# Nanobody swaps against the divalent-cation tolerance protein CutA

Target, CutA: MKNIIIFITTGSKKEAEVIARDLVGKRLAACVSILPSVESVYTWKGRIQASKECLLIAKTEDRLFLKVEKAVKRLHSYECPEIVAFQLSKGSADYMRWIKESTGD

Starting nanobody (VHH): QVQLVESGGGLVQAGGSLRLSCAASGFISPRAARYWYRQAPGKEREWVAAIFGVDNITEYADSVKGRFTISRDNAKNTVYLQMNSLKPEDTAVYYCYVYLRGEYWGQGTQVTVSA

Predicted starting complex, target first:
């Protein structure tokens, strides 16, 4: 039983909300948490920049990653958005079961 | 460098219609979400409508659902807001907005709906 969390970064909160609802509605994620204010620091065109962004944390099954990526990219404003997954090495049994019951089909 | 210019505002009687346009100078990816916001006198700016992604998925504030329609023409680099069945409560300055690793706002266009 392989559950993952997926980090997705958006520029605007409204975009994060739309993506979150799309993933849950399509049963591609059991839950999407939105952190509405993160500061991203990066180098772009030779300069260090900072941007205020939103972070989505989607809880889902490993087998759904590619479907999540496809659904996100249809809505996402960035050409190369951050969509990265982490494996859940441990979790409470009833929560891990809930993820599986809430996704797919 | 992106600049947004709204047009199409004006005075209209309740029940009437207006179509707002937002033309952009400079490149905006067809993937970029496009937004309309509005600000009534003495109130905070509020979101009105958005159009997302290559499939043109639309979302609306509850107060305008069924009356307003957002659309875009990527060839003209322009987004539109068709406003039907206008109410005095729709009176506001309407702004278009895009996020491109930073916020870009138009200067606004006034919409006034008389009773």

The site combines helical target residues, including Lys14, Glu15, Val18, Arg74 and Leu75, with loops at Gly11–Ser12 and His76–Glu79 and nearby strands. Numbering is sequential along each chain and follows no antibody scheme.

Every structure and effect here comes from computing and comparing modelled interfaces, with nothing measured. Each round is judged against the reference, the best design so far, which is initially the starting nanobody.

## Round 1: Y35Q and G53L

Y35Q with G53L is expected to reduce affinity sharply. The binder's Tyr35, in CDR1, hydrogen-bonds to target Ser12 and lies against Lys14, while Gly53, in CDR2, grazes target Arg74 and Leu75. The variant has no reliable pose. Glutamine may lack the reach of tyrosine, or leucine may crowd the helix.

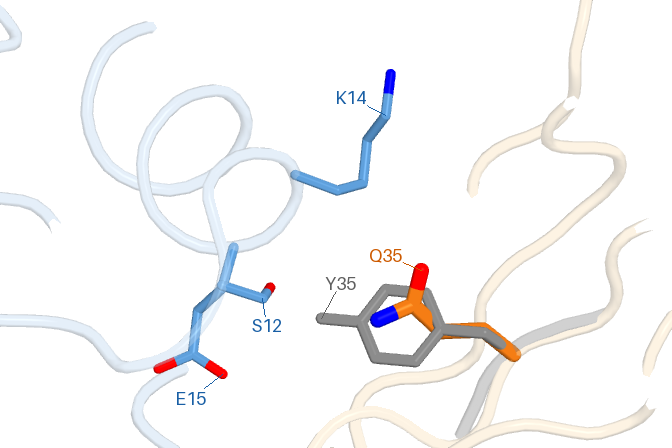
Y35Q overlaid on the reference pose near Ser12, Lys14 and Glu15, with the old side chain gray, the new one orange and target residues blue. Throughout, dashed lines are the polar contacts of just the one model drawn; the discussion ignores those that don't recur across predictions.

## Round 2: A33P and F52W

Computed binding goes down steeply with A33P and F52W, and the model cannot settle on a pose. The backbone of binder Ala33 hydrogen-bonds to target Ser77, and Phe52 rests on target Glu15, Val18 and Leu75. Proline has no amide hydrogen to donate and tryptophan needs more room, so either could be responsible.

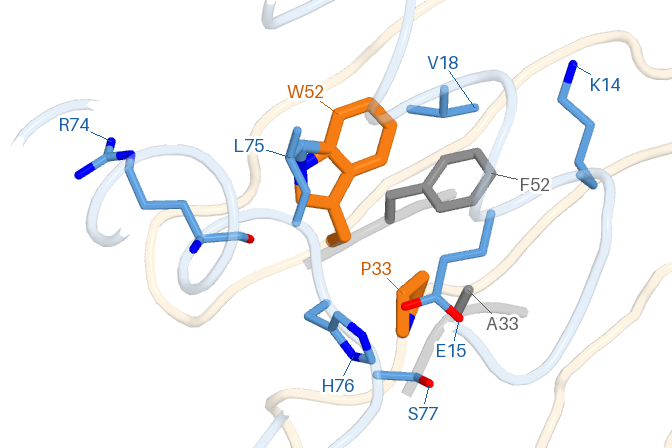
F52W and A33P with target Glu15, Val18, Leu75 and Ser77.

## Round 3: S29P and G102R

The pair S29P and G102R comes out ahead in the prediction and becomes the reference. Binder Ser29 has no steady contact, Pro29 only brushes target Ser77 and Glu79, and position 102 in CDR3 stays clear with either residue. Nearby, binder Arg31 trades its Glu79 salt bridge and packing on target Ser77 and Glu79 for packing and a backbone bond at His76, while Ala32 settles against Ser77. Proline may stiffen CDR1 in a useful shape, though neither swap is tested alone.

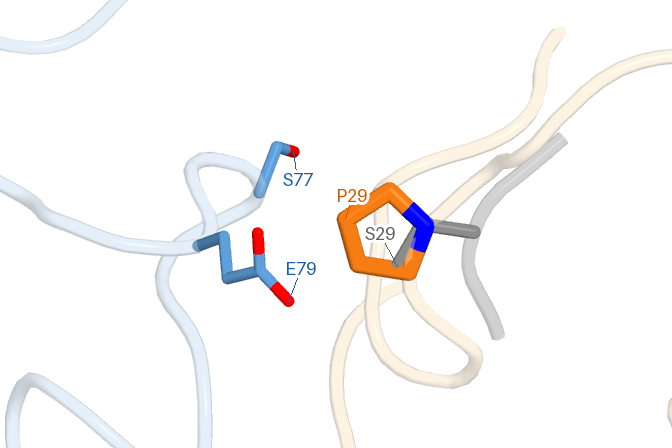
S29P beside target Ser77 and Glu79.

## Round 4: A32N and Y35R

A32N and Y35R bring a large predicted loss, leaving no dependable pose. Asparagine puts a larger, polar group where binder Ala32 fits against target Ser77. Arginine replaces the tyrosine that bonds to target Ser12 and may also be repelled by Lys14.

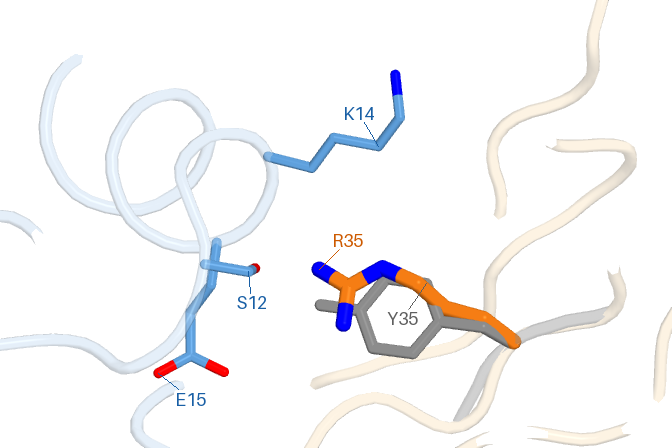
Y35R overlaid on the reference pose near target Ser12, Lys14 and Glu15.

## Round 5: G53H and Y99S

With G53H and Y99S, the design falls far behind in the prediction. Unlike glycine, binder His53 packs against target Arg74 and bonds to its backbone, but binder Val54 loses its own backbone bond there, and Ala32 leaves target Ser77. In CDR3, Tyr99 touches target Gly11 and Tyr78 and bonds to the Lys52 backbone, whereas Ser99 keeps only the Gly11 contact. The cost may come from a displaced CDR2 or from leaving position 99 without a hydrogen bond.

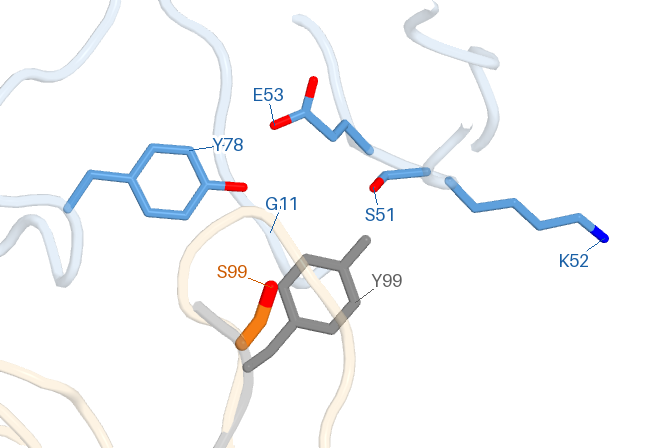
Y99S with target Gly11, Lys52 and Tyr78.

## Round 6: Y35T and F52Y

Y35T plus F52Y is expected to lower affinity greatly, and no convincing pose emerges. Threonine is probably too short to reach target Ser12 as Tyr35 does. The hydroxyl added to binder Phe52 may also fit poorly where the ring meets target Lys14, Glu15 and Val18.

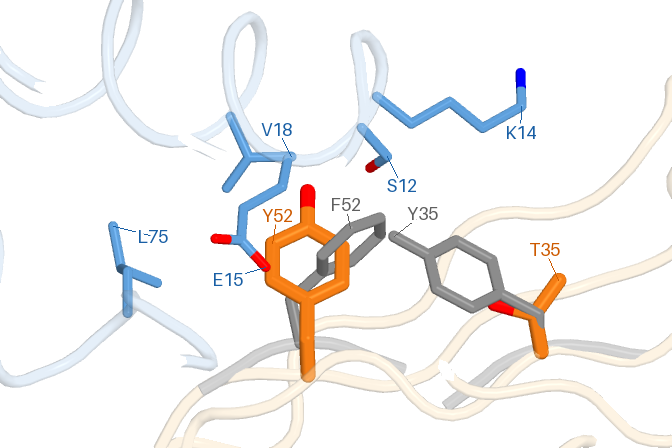
F52Y and Y35T overlaid on the reference pose near target Ser12, Lys14, Glu15 and Val18.

## Round 7: R31S and Y35K

Combining R31S and Y35K sends computed binding far down, with the pose unresolved. Binder Arg31 bonds to the backbone of target Lys73, His76 and Tyr78, around a helix end where free carbonyls typically welcome donors. Serine probably cannot reach them, and Lys35 removes the hydroxyl that bonds to target Ser12.

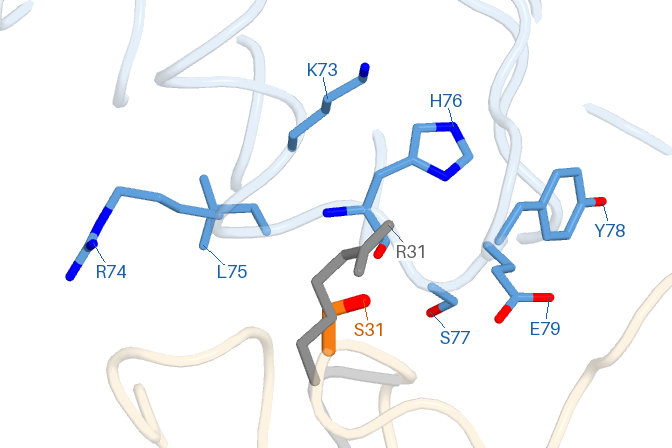
R31S overlaid on the reference pose beside target Lys73 through Glu79.

## Round 8: R31K and R102L

R31K and R102L leave predicted affinity about level, so the reference stays. Binder Lys31 keeps arginine's backbone bonds to target Lys73, His76 and Tyr78, with its packing shifting from Arg74 to Glu79. Binder Ile57 also moves onto target Leu75, and Leu102 is as detached as Arg102. Another long hydrogen-bond donor seems able to serve at position 31.

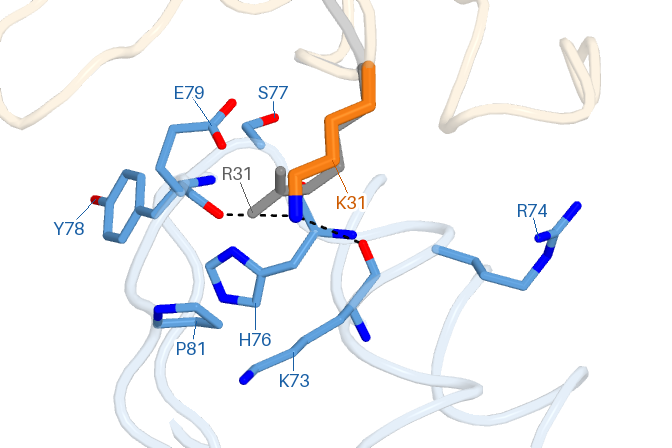
R31K with target Lys73, His76, Tyr78 and Glu79.

## Round 9: R31L and Y35K

The prediction puts R31L with Y35K far behind and offers no trustworthy pose. Leucine's side chain cannot donate the bonds that binder Arg31 makes to the target backbone. Lys35 again replaces the partner of target Ser12, so the two costs cannot be separated.

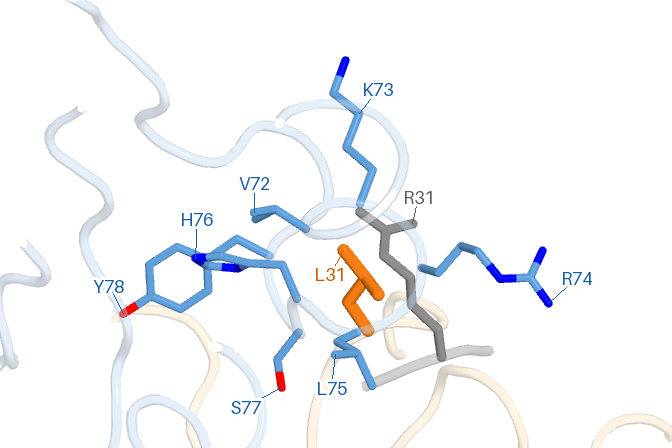
R31L overlaid on the reference pose beside target Val72 through Tyr78.

## Round 10: Y99D and R101F

Y99D and R101F produce a heavy predicted loss, without a settled pose. Binder Arg101 lies against target Tyr78 and bonds to Ser51 and the Cys80 backbone, and phenylalanine offers no side-chain donor. Asp99 gives up the tyrosine's contacts and brings negative charge near target Glu53. Together they may make CDR3 a poor match for this acidic spot.

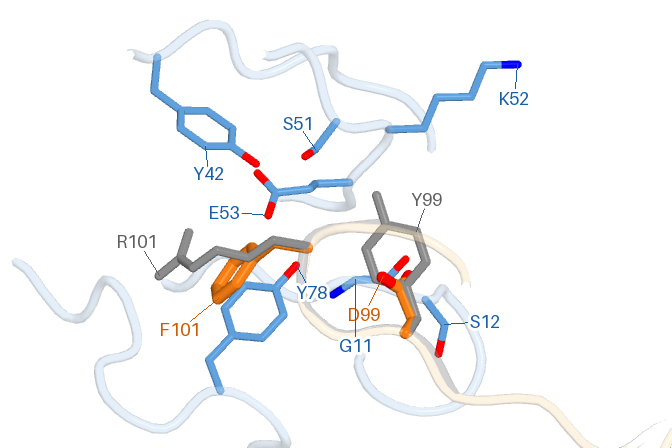
R101F and Y99D overlaid on the reference pose near target Gly11, Ser51, Glu53 and Tyr78.

## Round 11: A32Q and R102Y

A32Q with R102Y is expected to weaken binding severely, and the pose becomes uncertain. Binder position 102 has no steady contact and has tolerated other residues. Suspicion therefore falls on Gln32, which may not fit where alanine meets target Ser77.

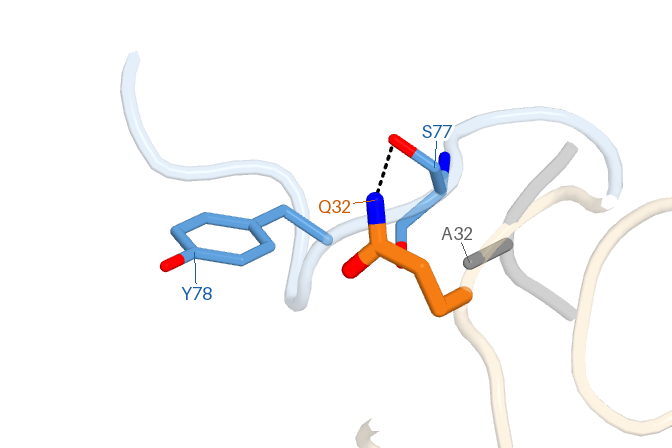
A32Q beside target Ser77 and Tyr78.

## Round 12: R31L and A32D

Computed binding drops a long way with R31L and A32D, again with no reliable pose. Leucine removes the binder's side-chain donors to the target backbone at Lys73, His76 and Tyr78. Aspartate adds bulk and charge against target Ser77, and either swap could unseat CDR1.

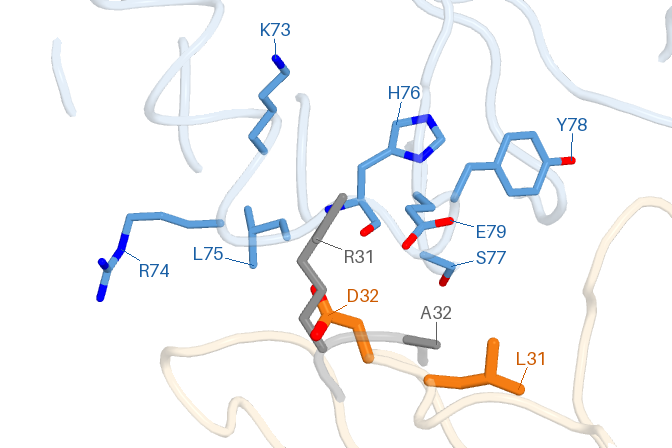
R31L and A32D overlaid on the reference pose beside target Lys73 through Glu79.

## Round 13: R31K and I57E

The R31K and I57E variant comes out far behind in the prediction, lacking a credible pose. Since Lys31 is tolerated in round 8, Glu57 is the likelier cause. Binder Ile57 only skims target Val18 and Leu75, but a carboxylate may be costly beside these hydrophobic residues.

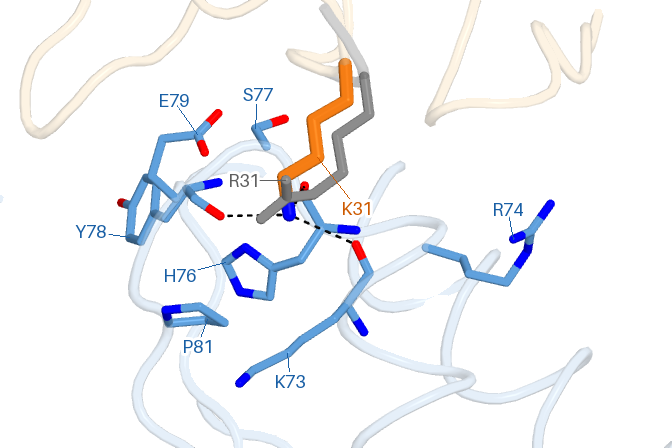
R31K with target Lys73, His76, Tyr78 and Glu79.

## Round 14: Y35K and R102Q

For Y35K and R102Q, the predicted loss is large and the pose undetermined. Binder position 102 has no steady contact to lose, which points to Lys35. It gives up tyrosine's ring and its bond to target Ser12, and places positive charge near target Lys14.

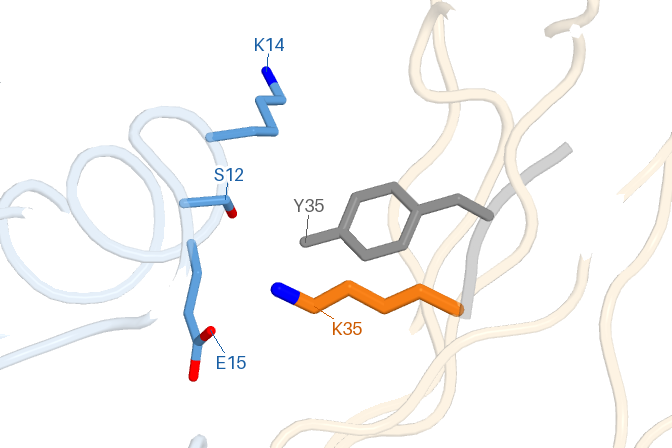
Y35K near target Ser12, Lys14 and Glu15.

## Round 15: V54L and R102S

V54L and R102S are expected to enhance affinity, and both join the reference. Binder Val54 packs against target Arg74 and shares a backbone bond with it, yet Leu54 only grazes it, and Ser102 makes no steady contact. Binder Arg31 shifts its packing from target His76 to Ser77, Tyr78 and Glu79 and loses its Tyr78 backbone bond, while Ala32 leaves Ser77. These contacts do not readily explain the gain.

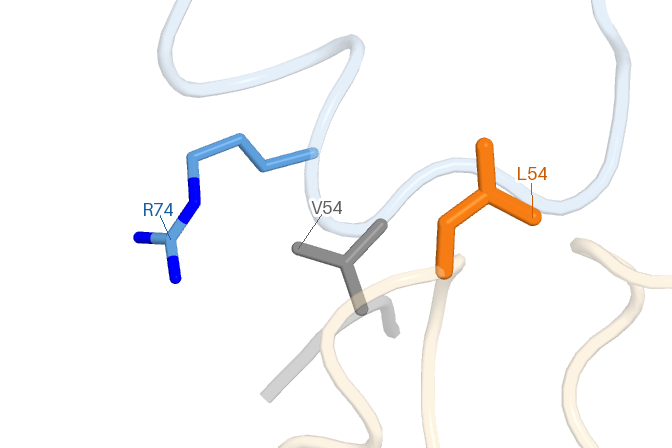
V54L beside target Arg74.

## Round 16: R31Q and Y99N

Computed binding goes up with R31Q and Y99N, and this pair is carried forward. Binder Arg31 bonds to the target's Lys73 backbone, whereas Gln31 bonds to the His76 backbone and rests on Arg74. Asn99 keeps tyrosine's contact with target Gly11 and bonds to that backbone instead of Lys52's. Neutral amides seem to suit both spots, though the credit cannot be divided.

Elsewhere, binder Ala32, Phe52 and Leu54 regain their respective holds on target Ser77, Lys14 and Arg74. Binder Phe52 and Ile57 let go of target Leu75, and Glu59 leaves target Val18.

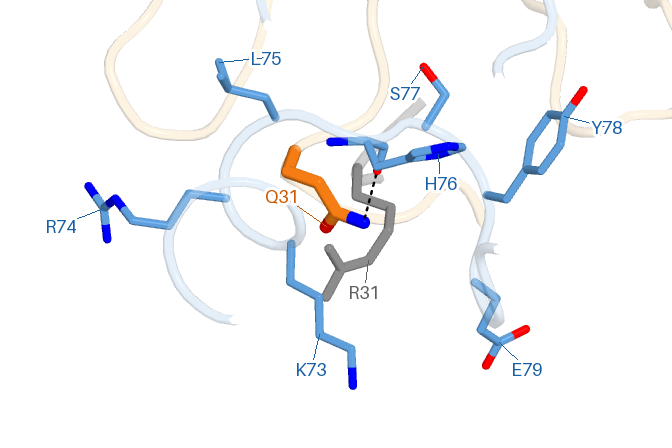
R31Q with target Lys73, Arg74, His76 and Glu79.

## Round 17: G53V and L100I

G53V with L100I gives a steep predicted loss and no stable placement. Binder Gly53 lightly touches target Arg74 and Leu75, as Leu100 does target Ser77 and Tyr78. Both new side chains branch next to the backbone and may distort their loops, but such faint contacts say little about the cause.

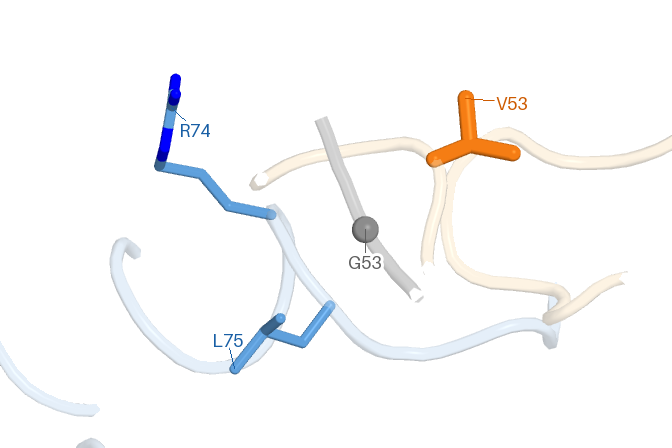
G53V overlaid on the reference pose near target Arg74 and Leu75.

## The best design

The round 16 design is the best overall, with a confidently modelled interface and a large predicted gain over the start. It carries S29P, R31Q, V54L, Y99N and G102S.

Final nanobody: QVQLVESGGGLVQAGGSLRLSCAASGFIPPQAARYWYRQAPGKEREWVAAIFGLDNITEYADSVKGRFTISRDNAKNTVYLQMNSLKPEDTAVYYCYVNLRSEYWGQGTQVTVSA

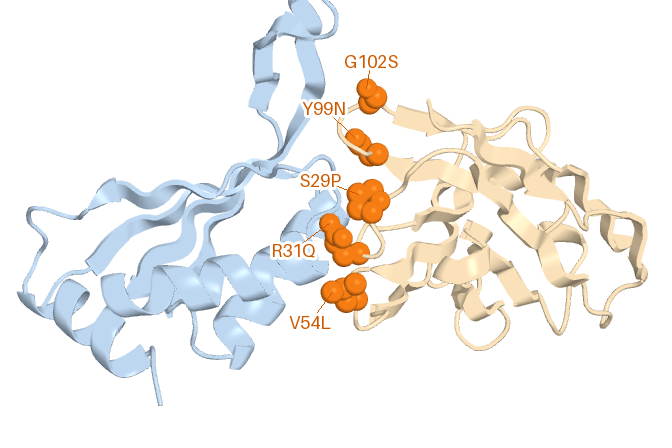
The whole final complex, with the target pale blue, the binder pale orange and side chains that differ from the start as orange spheres.

## What CutA wants from a binder

The predictions favor side-chain donors that reach the target backbone: glutamine, arginine or lysine at binder position 31, near target His76, and asparagine or tyrosine at 99, near target Gly11. The best design has amides at both. They also favor keeping small Ala32 and Ala33 against target Ser77, Tyr35 bonded to target Ser12, and Trp47 and Phe52 on the helix bearing target Lys14.

Around this core, binder Leu54 and Asp55 hold target Arg74, binder Glu59 pairs with target Arg21, and binder Arg101 pairs with target Glu53 while resting on Tyr42 and Tyr78. Pro29 may help shape CDR1, and position 102 accepts varied side chains.

The predictions argue against replacing binder Tyr35, enlarging Ala32 or Gly53, adding bulk to Phe52, using serine or leucine at 31, and placing acids at 57 or 99. Every swap comes paired with another, so each of these preferences remains an inference.